The binder covers a mostly helical surface near the C-terminus of a DUF4351 domain-containing protein from Sulfurihydrogenibium azorense. Lysines, acidic residues and a few hydrophobic side chains line the helices, and a short loop leads into an acidic pair close to the end of the chain.

Target sequence: MPITIEWTWEELESYPGIGKALKTGKEKFIKEGLQQGLQQGLKDSILEILELKFGVLPEDVKAKINSTDDIEVLKEMRKKAILIQSLDEF

Starting antibody Fv: VH: QVHLVQSGSELKKPGASVKVSCKASGYNFTKLNIKWVRQAPGQGLEWMGWIRAANGQPAYAQGFTGRFVFSLDTSVDTAFLEISSLKTEDTGIYYCATPQPRPGEPPDYSLLRLEVWGRGTLVTVSS VL: QSVLTQPPSASGTPGQSVNISCSGSSSIIRINNVYWYQQLPGTAPKLLIYRDNYRPSGVPDRFSGSKSDTSASLAISGLRSEDEADYYCATLDSSFSSVLFGGGTKLTVL

Structure prediction before any mutation:
Amino acid sequence: MPITIEWTWEELESYPGIGKALKTGKEKFIKEGLQQGLQQGLKDSILEILELKFGVLPEDVKAKINSTDDIEVLKEMRKKAILIQSLDEF
Amino acid sequence: QVHLVQSGSELKKPGASVKVSCKASGYNFTKLNIKWVRQAPGQGLEWMGWIRAANGQPAYAQGFTGRFVFSLDTSVDTAFLEISSLKTEDTGIYYCATPQPRPGEPPDYSLLRLEVWGRGTLVTVSS
Amino acid sequence: QSVLTQPPSASGTPGQSVNISCSGSSSIIRINNVYWYQQLPGTAPKLLIYRDNYRPSGVPDRFSGSKSDTSASLAISGLRSEDEADYYCATLDSSFSSVLFGGGTKLTVL
């Protein structure tokens, strides 16, 4: 299994230089931006894995990926994309 | 169009072995993949696993990693299921199945889109 | 979890509609596509629905599938006596490498 680095709220708060310096309303904006970036990064990874394995993807498969916002579901979908034998199963 | 023809019924005693055949026709056998599904009398369908005809690589469901062996003979386009040390609970119908290949498309290894089925082989194990 | 639950039986009268449910954990049903098989008495299973709601060629449109986060449903409208059969749902297990079948639903058309 390839190892990936995924950003969470806990990881963001643990980095030096970001933590306490962002104490006003700007902390909320940064957390939202990192969350949206993680969602898009996961979606892009799933699309790339499926395209490399199976070629051109049907629109319903792309729509399923792009409409999923839950990070934990997206992580499971990425694992699925790596392991499945047929696009029919995605 | 792919067709799967299975061998006839078998009556066995506990401790014996059986070898069920599944002969494919209508497509290049090496591009097929054969799934095995069991059904005990009056019960539901049970996934056993599958084998790729291209390389003979089997995959077994949990619970079927011991006495059950999938194999091939590509010279006669046939997949086999062998069950050793038969028990009475092995009684049931054993089906082979495969996705329907599409000419001009890559092989489809779907575990779940099983469009083509054999008629099943009844194996009865009784003392 | 790794179990798909179906009611053991269902019934309806000719011309009516019936739904057959298939329940599982959201980690299975939400993530994985659901397939349906029809098994007429004394015959091999036949693929009826694939990828939640698609019909193979030759399956009438009175058969339809749907899915929510924890369950799938097979709907049969305009029931006919020839629909009397066992119906199985199926999906990938949590490893994405093996198949789970539901326990089956015996449909009786009265």
């Amino acid at each position: 299994m390839p190892i990936t680095i995924e950003w969470t709220w806990e990881e963001l708060e643990s980095y030096p230089g970001i933590g306490k310096a962002l104490k006003t309303g700007k902390e909320k904006f940064i957390k939202e931006g990192l969350q949206q970036g993680l969602q898009q990064g996961l979606k892009d990874s799933i699309l790339e894995i499926l395209e490399l394995k199976f070629g051109v993807l049907p629109e319903d498969v792309k729509a399923k990926i792009n409409s999923t916002d839950d990070i934990e579901v997206l992580k499971e979908m990425r694992k699925k994309a790596i392991l499945i034998q047929s696009l029919d199963e995605f | 169009q792919v067709h799967l023809v299975q061998s006839g019924s078998e009556l066995k005693k506990p401790g014996a072995s059986v070898k069920v055949s599944c002969k494919a026709s209508g497509y290049n056998f090496t591009k097929l993949n054969i799934k095995w599904v069991r059904q005990a009398p009056g019960q539901g369908l049970e996934w056993m696993g599958w084998i790729r005809a291209a390389n003979g690589q089997p995959a077994y469901a949990q619970g079927f990693t011991g006495r059950f062996v999938f194999s091939l003979d590509t010279s006669v386009d046939t997949a086999f299921l062998e069950i050793s040390s038969l028990k009475t609970e092995d009684t049931g119908i054993y089906y082979c199945a495969t996705p329907q290949p599409r000419p001009g498309e890559p092989p489809d290894y779907s575990l779940l889109r099983l469009e083509v089925w054999g008629r099943g082989t009844l194996v009865t194990v009784s003392s | 979890q790794s179990v798909l639950t179906q009611p053991p039986s269902a019934s309806g009268t000719p011309g009516q509609s019936v739904n057959i449910s298939c329940s599982g954990s959201s980690s299975i049903i939400r993530i994985n596509n659901v397939y349906w098989y029809q098994q007429l008495p004394g015959t091999a299973p036949k693929l009826l629905i694939y990828r939640d709601n698609y019909r193979p060629s030759g399956v009438p449109d009175r058969f339809s599938g749907s899915k929510s986060d924890t369950s799938a449903s097979l709907a049969i409208s305009g029931l006919r006596s020839e629909d009397e059969a066992d119906y199985y749902c199926a999906t990938l297990d949590s490893s994405f490498s093996s198949v789970l079948f539901g326990g089956g639903t015996k449909l009786t058309v009265l």

All structures and binding outcomes here are computed, not measured. Binder residues carry H: or L: for the heavy or light chain, and target residues have no prefix. Numbering runs sequentially along each chain and follows no antibody scheme.

At the start, CDR-H3 meets the acidic pair, with H:S110 and H:R113 at D88 and H:L111 at E89, while H:R52 and H:D108 hydrogen-bond to Q85 and S86 in the loop. The light chain also reaches D88, through L:N33, L:Y35 and L:R51, and lays L:I31 and L:F96 along the stretch from V73 to L83. Each mutant is built on, and compared with, the reference, meaning the best design so far.

H:R52K with H:S110W, versus the reference: far weaker predicted binding. The original side chains hydrogen-bond to Q85 and D88 respectively, but the mutant cannot be placed reliably on the target. Tryptophan may be too bulky for the serine's spot, though this pair cannot separate the two effects.

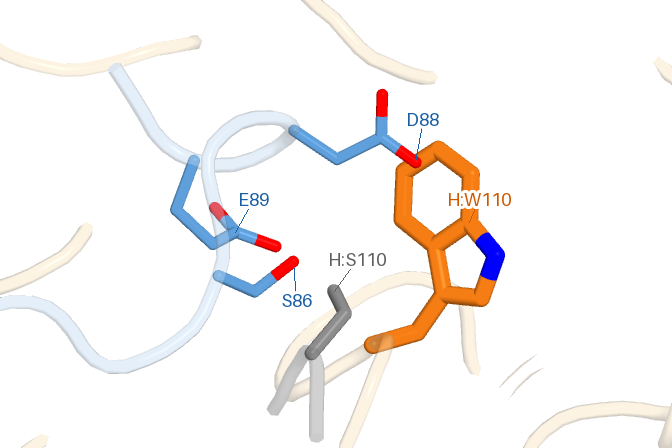
H:S110W beside S86, D88 and E89, with the old side chain gray, the new one orange and target residues blue. Each close-up shows one of several predicted models, with close polar atoms joined by dashes; some don't hold up in repeat predictions, and the text doesn't count them.

Carrying H:N33M, the binder is predicted to bind better than the reference. This CDR-H1 asparagine has no lasting contact with the target, and methionine only grazes Q85. The longer, nonpolar side chain may fill some space, but so light a touch does not really explain the gain. H:N33M is carried forward in the new reference.

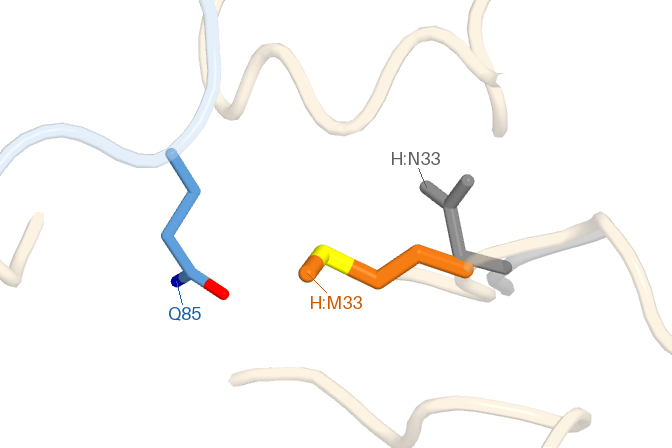
H:N33M with target residue Q85.

L:R30E with L:I31E makes predicted binding far weaker. In CDR-L1, both residues give up their packing on V73. L:E31 keeps the backbone hydrogen bond to K80 but puts a negative charge beside E76, where isoleucine rested. Other light-chain bonds to K64 and D60 also vanish, suggesting that repulsion and lost packing unsettle this side of the interface.

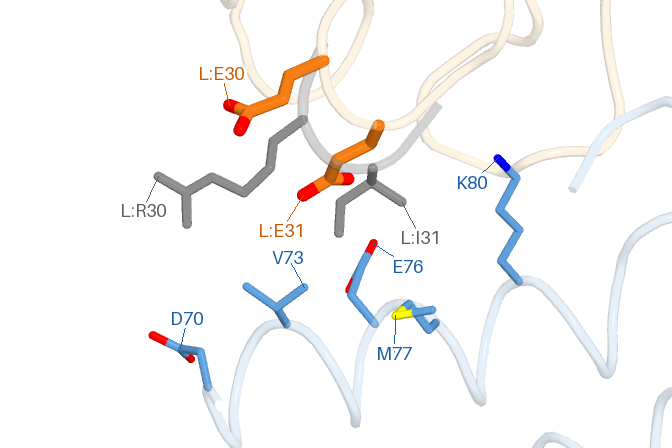
L:R30E and L:I31E with D70, V73, E76, M77 and K80.

H:L112K, set against the reference, is weaker in the prediction. The CDR-H3 leucine only brushes E89, whereas lysine forms both a salt bridge and a backbone hydrogen bond with it. However, the light chain loses hydrogen bonds to K80 and K64, along with the packing of L:Y35 on D88. The attractive new pair seems to cost more elsewhere than it earns.

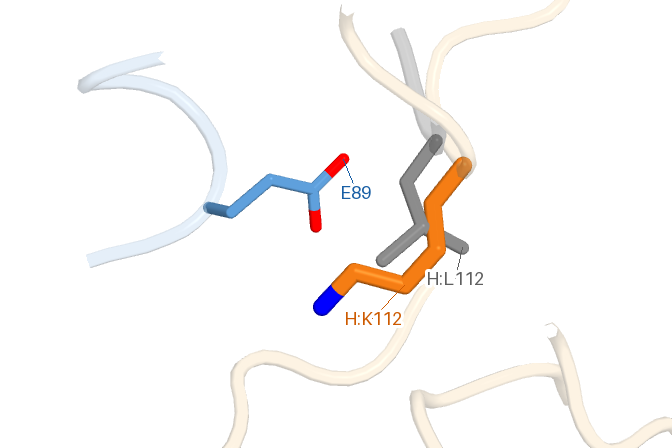
H:L112K with target residue E89.

With H:R52T, the binder is expected to bind worse than the reference. The CDR-H2 arginine hydrogen-bonds to Q85, while threonine makes no persistent contact. It can form hydrogen bonds too, but is probably too short to span the gap.

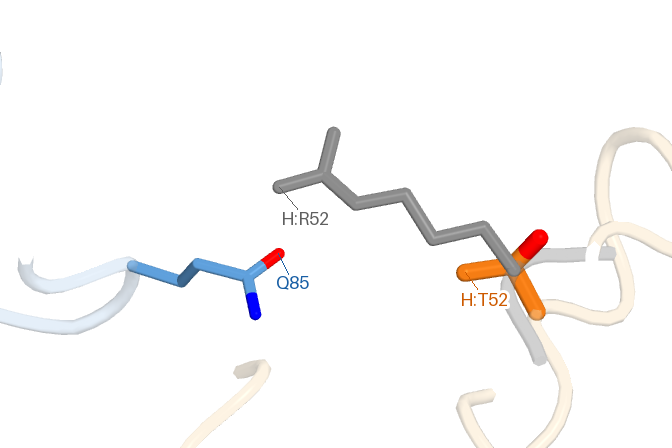
H:R52T with target residue Q85.

H:L111M with H:L112F makes modelled binding far weaker. In the reference, H:L111 rests against E89 and bonds to it through the backbone, while its neighbour makes only glancing contact. The mutant has no dependable bound structure. Reshaping two adjacent side chains may disturb CDR-H3, but neither can be singled out.

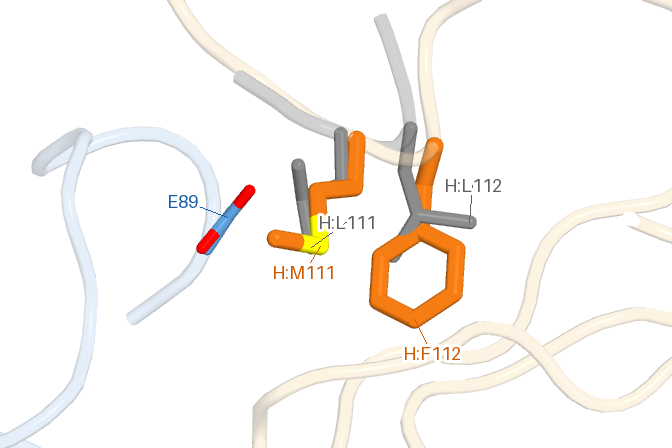
H:L111M and H:L112F with E89.

H:S110D versus the reference: far weaker computed binding. Serine sits snugly against D88 and hydrogen-bonds to it. The mutant's placement is uncertain, but aspartate would substitute a carboxylate for a hydrogen-bond donor right beside another carboxylate, so repulsion is a likely cause.

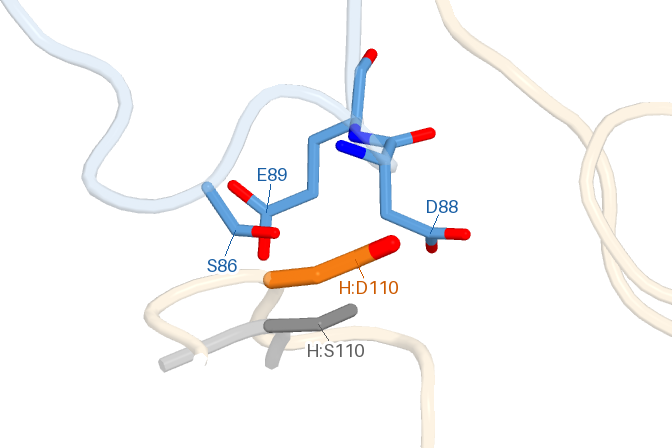
H:S110D laid onto the earlier design's pose, with S86, D88 and E89.

Carrying L:F96R, the binder is predicted to bind worse than the reference. The CDR-L3 phenylalanine lies across K79, K80 and L83. Arginine stays against the latter two and gains a salt bridge to E76, but the K79 contact goes, as do the L:N32 bond to K80 and some packing on D88. Lysine stems and leucine offer a hydrocarbon surface that probably suits a ring better.

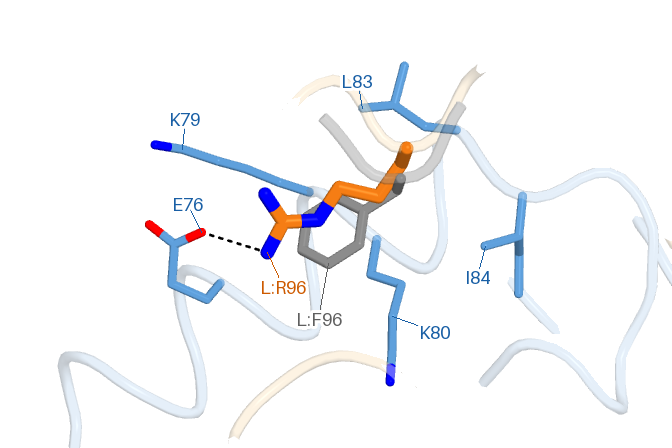
L:F96R with E76, K79, K80, L83 and I84.

H:R113L makes predicted binding far weaker. This CDR-H3 arginine presses against D88 and forms a salt bridge with it; with leucine, no trustworthy binding arrangement emerges. A shorter, neutral side chain presumably leaves the charge of D88 poorly compensated.

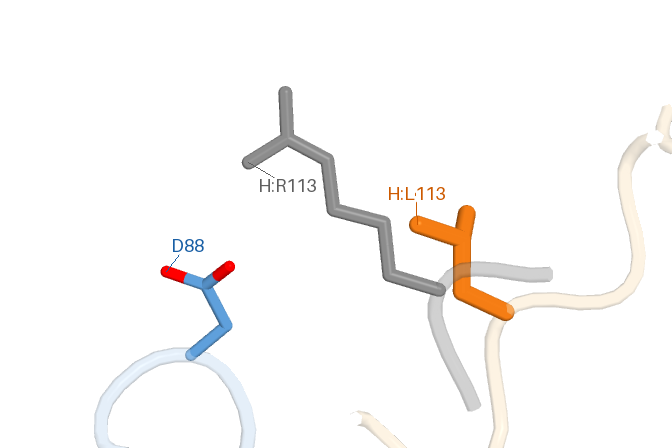
H:R113L with target residue D88.

H:M33E with H:Y109I, versus the reference: weaker modelled binding. Glutamate skims Q85 much as methionine does. In CDR-H3, isoleucine trades the tyrosine's light contacts with Q85, S86 and E89 for firmer packing on Q85, and L:R30 gains a salt bridge to D70. These contacts do not account for the decline.

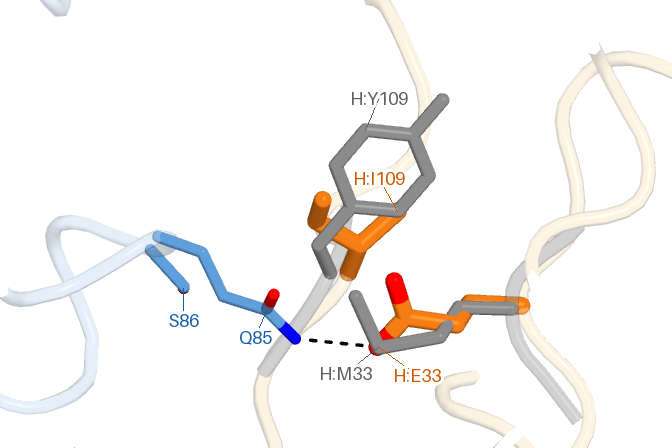
H:M33E and H:Y109I with Q85 and S86.

Carrying L:Y35S and L:F96Y, the binder is expected to bind far worse than the reference. L:Y35 in CDR-L1 leans on D88 and hydrogen-bonds to both its backbone and its side chain. Serine does none of this, and H:S110 also loses its hold on D88. Meanwhile, L:Y96 keeps the ring's packing and adds a hydrogen bond to E76. The losses at D88 are the likelier cause, though this mutant alone cannot establish that.

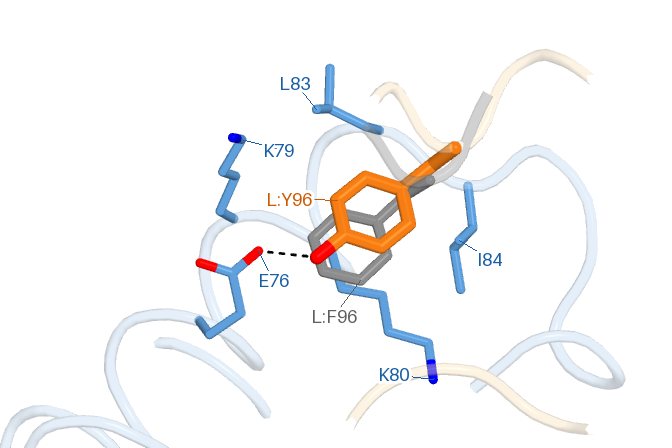
L:F96Y with E76, K79, K80, L83 and I84.

H:S110F makes computed binding far weaker. In place of the serine's close hydrogen bond to D88 comes a large ring with no donor, and the model finds no convincing fit to the target. Since charged aspartate also fares badly, the position appears to need something small, neutral and polar.

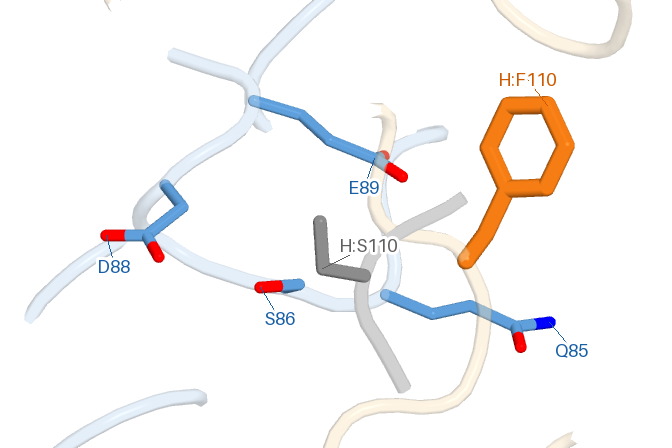
H:S110F with Q85, S86, D88 and E89.

L:F96Y alone, versus the reference: about equivalent in predicted binding. Tyrosine preserves the packing on K79, K80 and L83 and adds a hydrogen bond and packing at E76. That gain may be offset by lost packing on V73 and D88, and by H:D108 approaching the like-charged D88. The reference stays unchanged, and the result points to L:Y35S as the damaging half of the earlier pair.

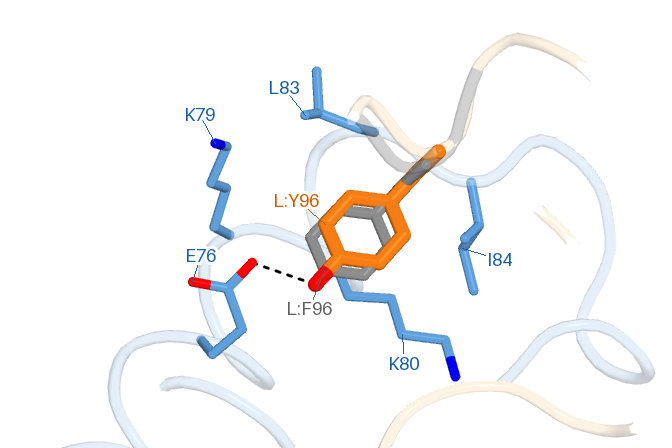
L:F96Y beside E76, K79, K80, L83 and I84.

With L:F96G, the binder is predicted to bind far worse than the reference. Of the ring's contacts with K79, K80 and L83, only a faint touch on L83 remains, and CDR-L1 loses contacts with V73 and K80. Glycine has no side chain to cover this patch and may also loosen the loop.

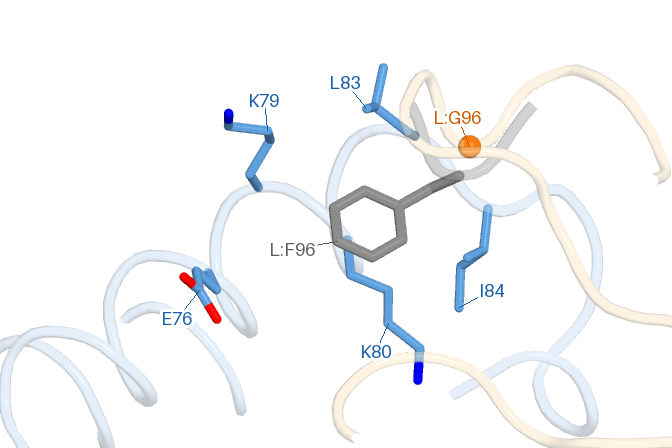
L:F96G with E76, K79, K80, L83 and I84.

H:P99R with H:E105Q makes predicted binding stronger. Neither original CDR-H3 residue engages the target consistently. Afterwards, arginine just reaches S86 and D88, glutamine still has no stable contact, and H:S110 gains a hydrogen bond to E89. Both replacements make the loop more positive, which plausibly suits the acidic pair, although their shares are unknown. Both join H:N33M in the new reference.

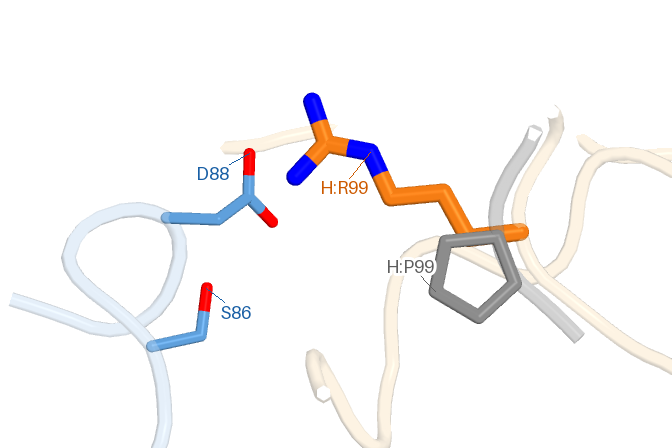
H:P99R with S86 and D88.

H:Y109H with H:L111F, versus this reference: far weaker modelled binding. Of the tyrosine's light contacts, histidine retains only the one with S86. Phenylalanine keeps the backbone hydrogen bond to E89 but loses the leucine's packing there. A poorer fit along Q85 to E89 may be responsible, through either replacement or both.

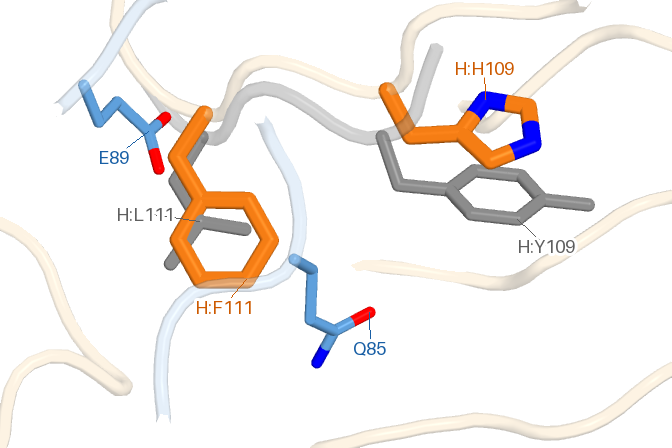
H:Y109H and H:L111F with Q85 and E89.

Carrying H:S110Y, the binder is expected to bind far worse than the reference. Serine now hydrogen-bonds to both D88 and E89, whereas the tyrosine mutant has no well-defined position on the target. A hydroxyl is apparently not enough when it sits at the far end of a bulky ring.

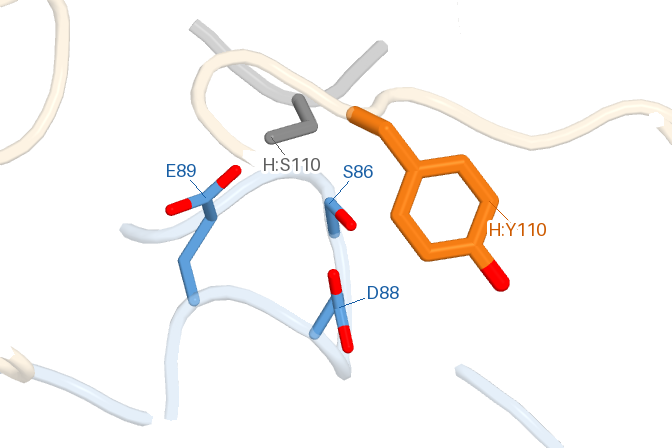
H:S110Y with S86, D88 and E89.

L:N32Q with L:F96W makes computed binding far weaker. The CDR-L1 asparagine hydrogen-bonds to K80, which the longer glutamine scarcely contacts. Tryptophan keeps the packing on E76, K79, K80 and L83 and adds a hydrogen bond to E76. At D88, H:R99 gains a salt bridge while H:S110 loses its hydrogen bond. The lost bonds may outweigh the new ones, but neither replacement is tested alone.

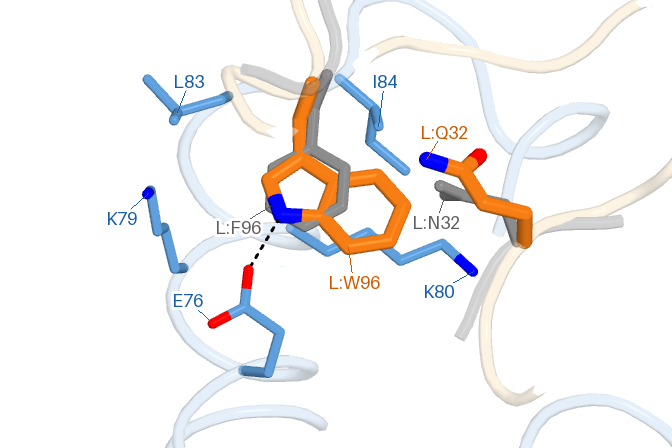
L:N32Q and L:F96W with E76, K79, K80, L83 and I84.

The best design overall carries H:N33M, H:P99R and H:E105Q. It is predicted to bind far better than the starting Fv, and its interface is modelled with confidence.

Final sequence: VH: QVHLVQSGSELKKPGASVKVSCKASGYNFTKLMIKWVRQAPGQGLEWMGWIRAANGQPAYAQGFTGRFVFSLDTSVDTAFLEISSLKTEDTGIYYCATRQPRPGQPPDYSLLRLEVWGRGTLVTVSS VL: QSVLTQPPSASGTPGQSVNISCSGSSSIIRINNVYWYQQLPGTAPKLLIYRDNYRPSGVPDRFSGSKSDTSASLAISGLRSEDEADYYCATLDSSFSSVLFGGGTKLTVL

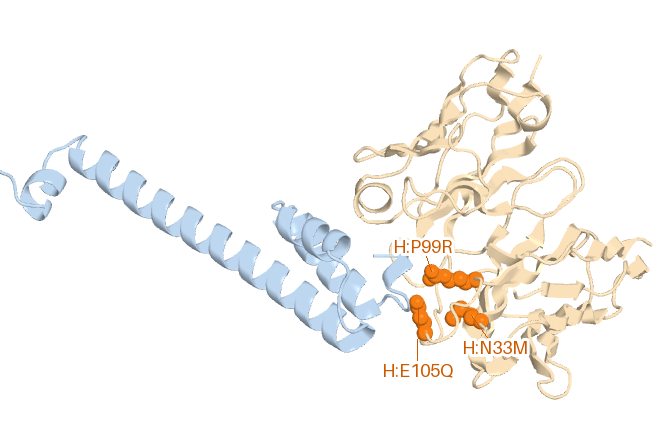
The whole final complex, with the target pale blue, the binder pale orange and side chains that differ from the start as orange spheres.

The predictions favor a binder that surrounds D88 and E89 with well-placed hydrogen-bond donors and positive charge: a small serine at H:110, arginine at H:113 and tyrosine at L:35. They also favor the long reach of H:R52 to Q85, and phenylalanine or tyrosine at L:96 over K79, K80 and L83. The packing of H:L111 and L:I31 and the L:N32 bond to K80 look worth keeping, though that evidence comes from paired replacements. The predicted gains arise at positions with little direct contact, through methionine at H:33 and the more positive combination of H:R99 and H:Q105.

The predictions argue against bulk or negative charge at H:110, against shortening the side chains that reach Q85 and D88, against removing the ring at L:96, and probably against acidic residues facing V73 and E76. A new salt bridge is not sufficient by itself, as H:L112K and L:F96R show, so judge each added contact together with whatever the rest of the interface gives up.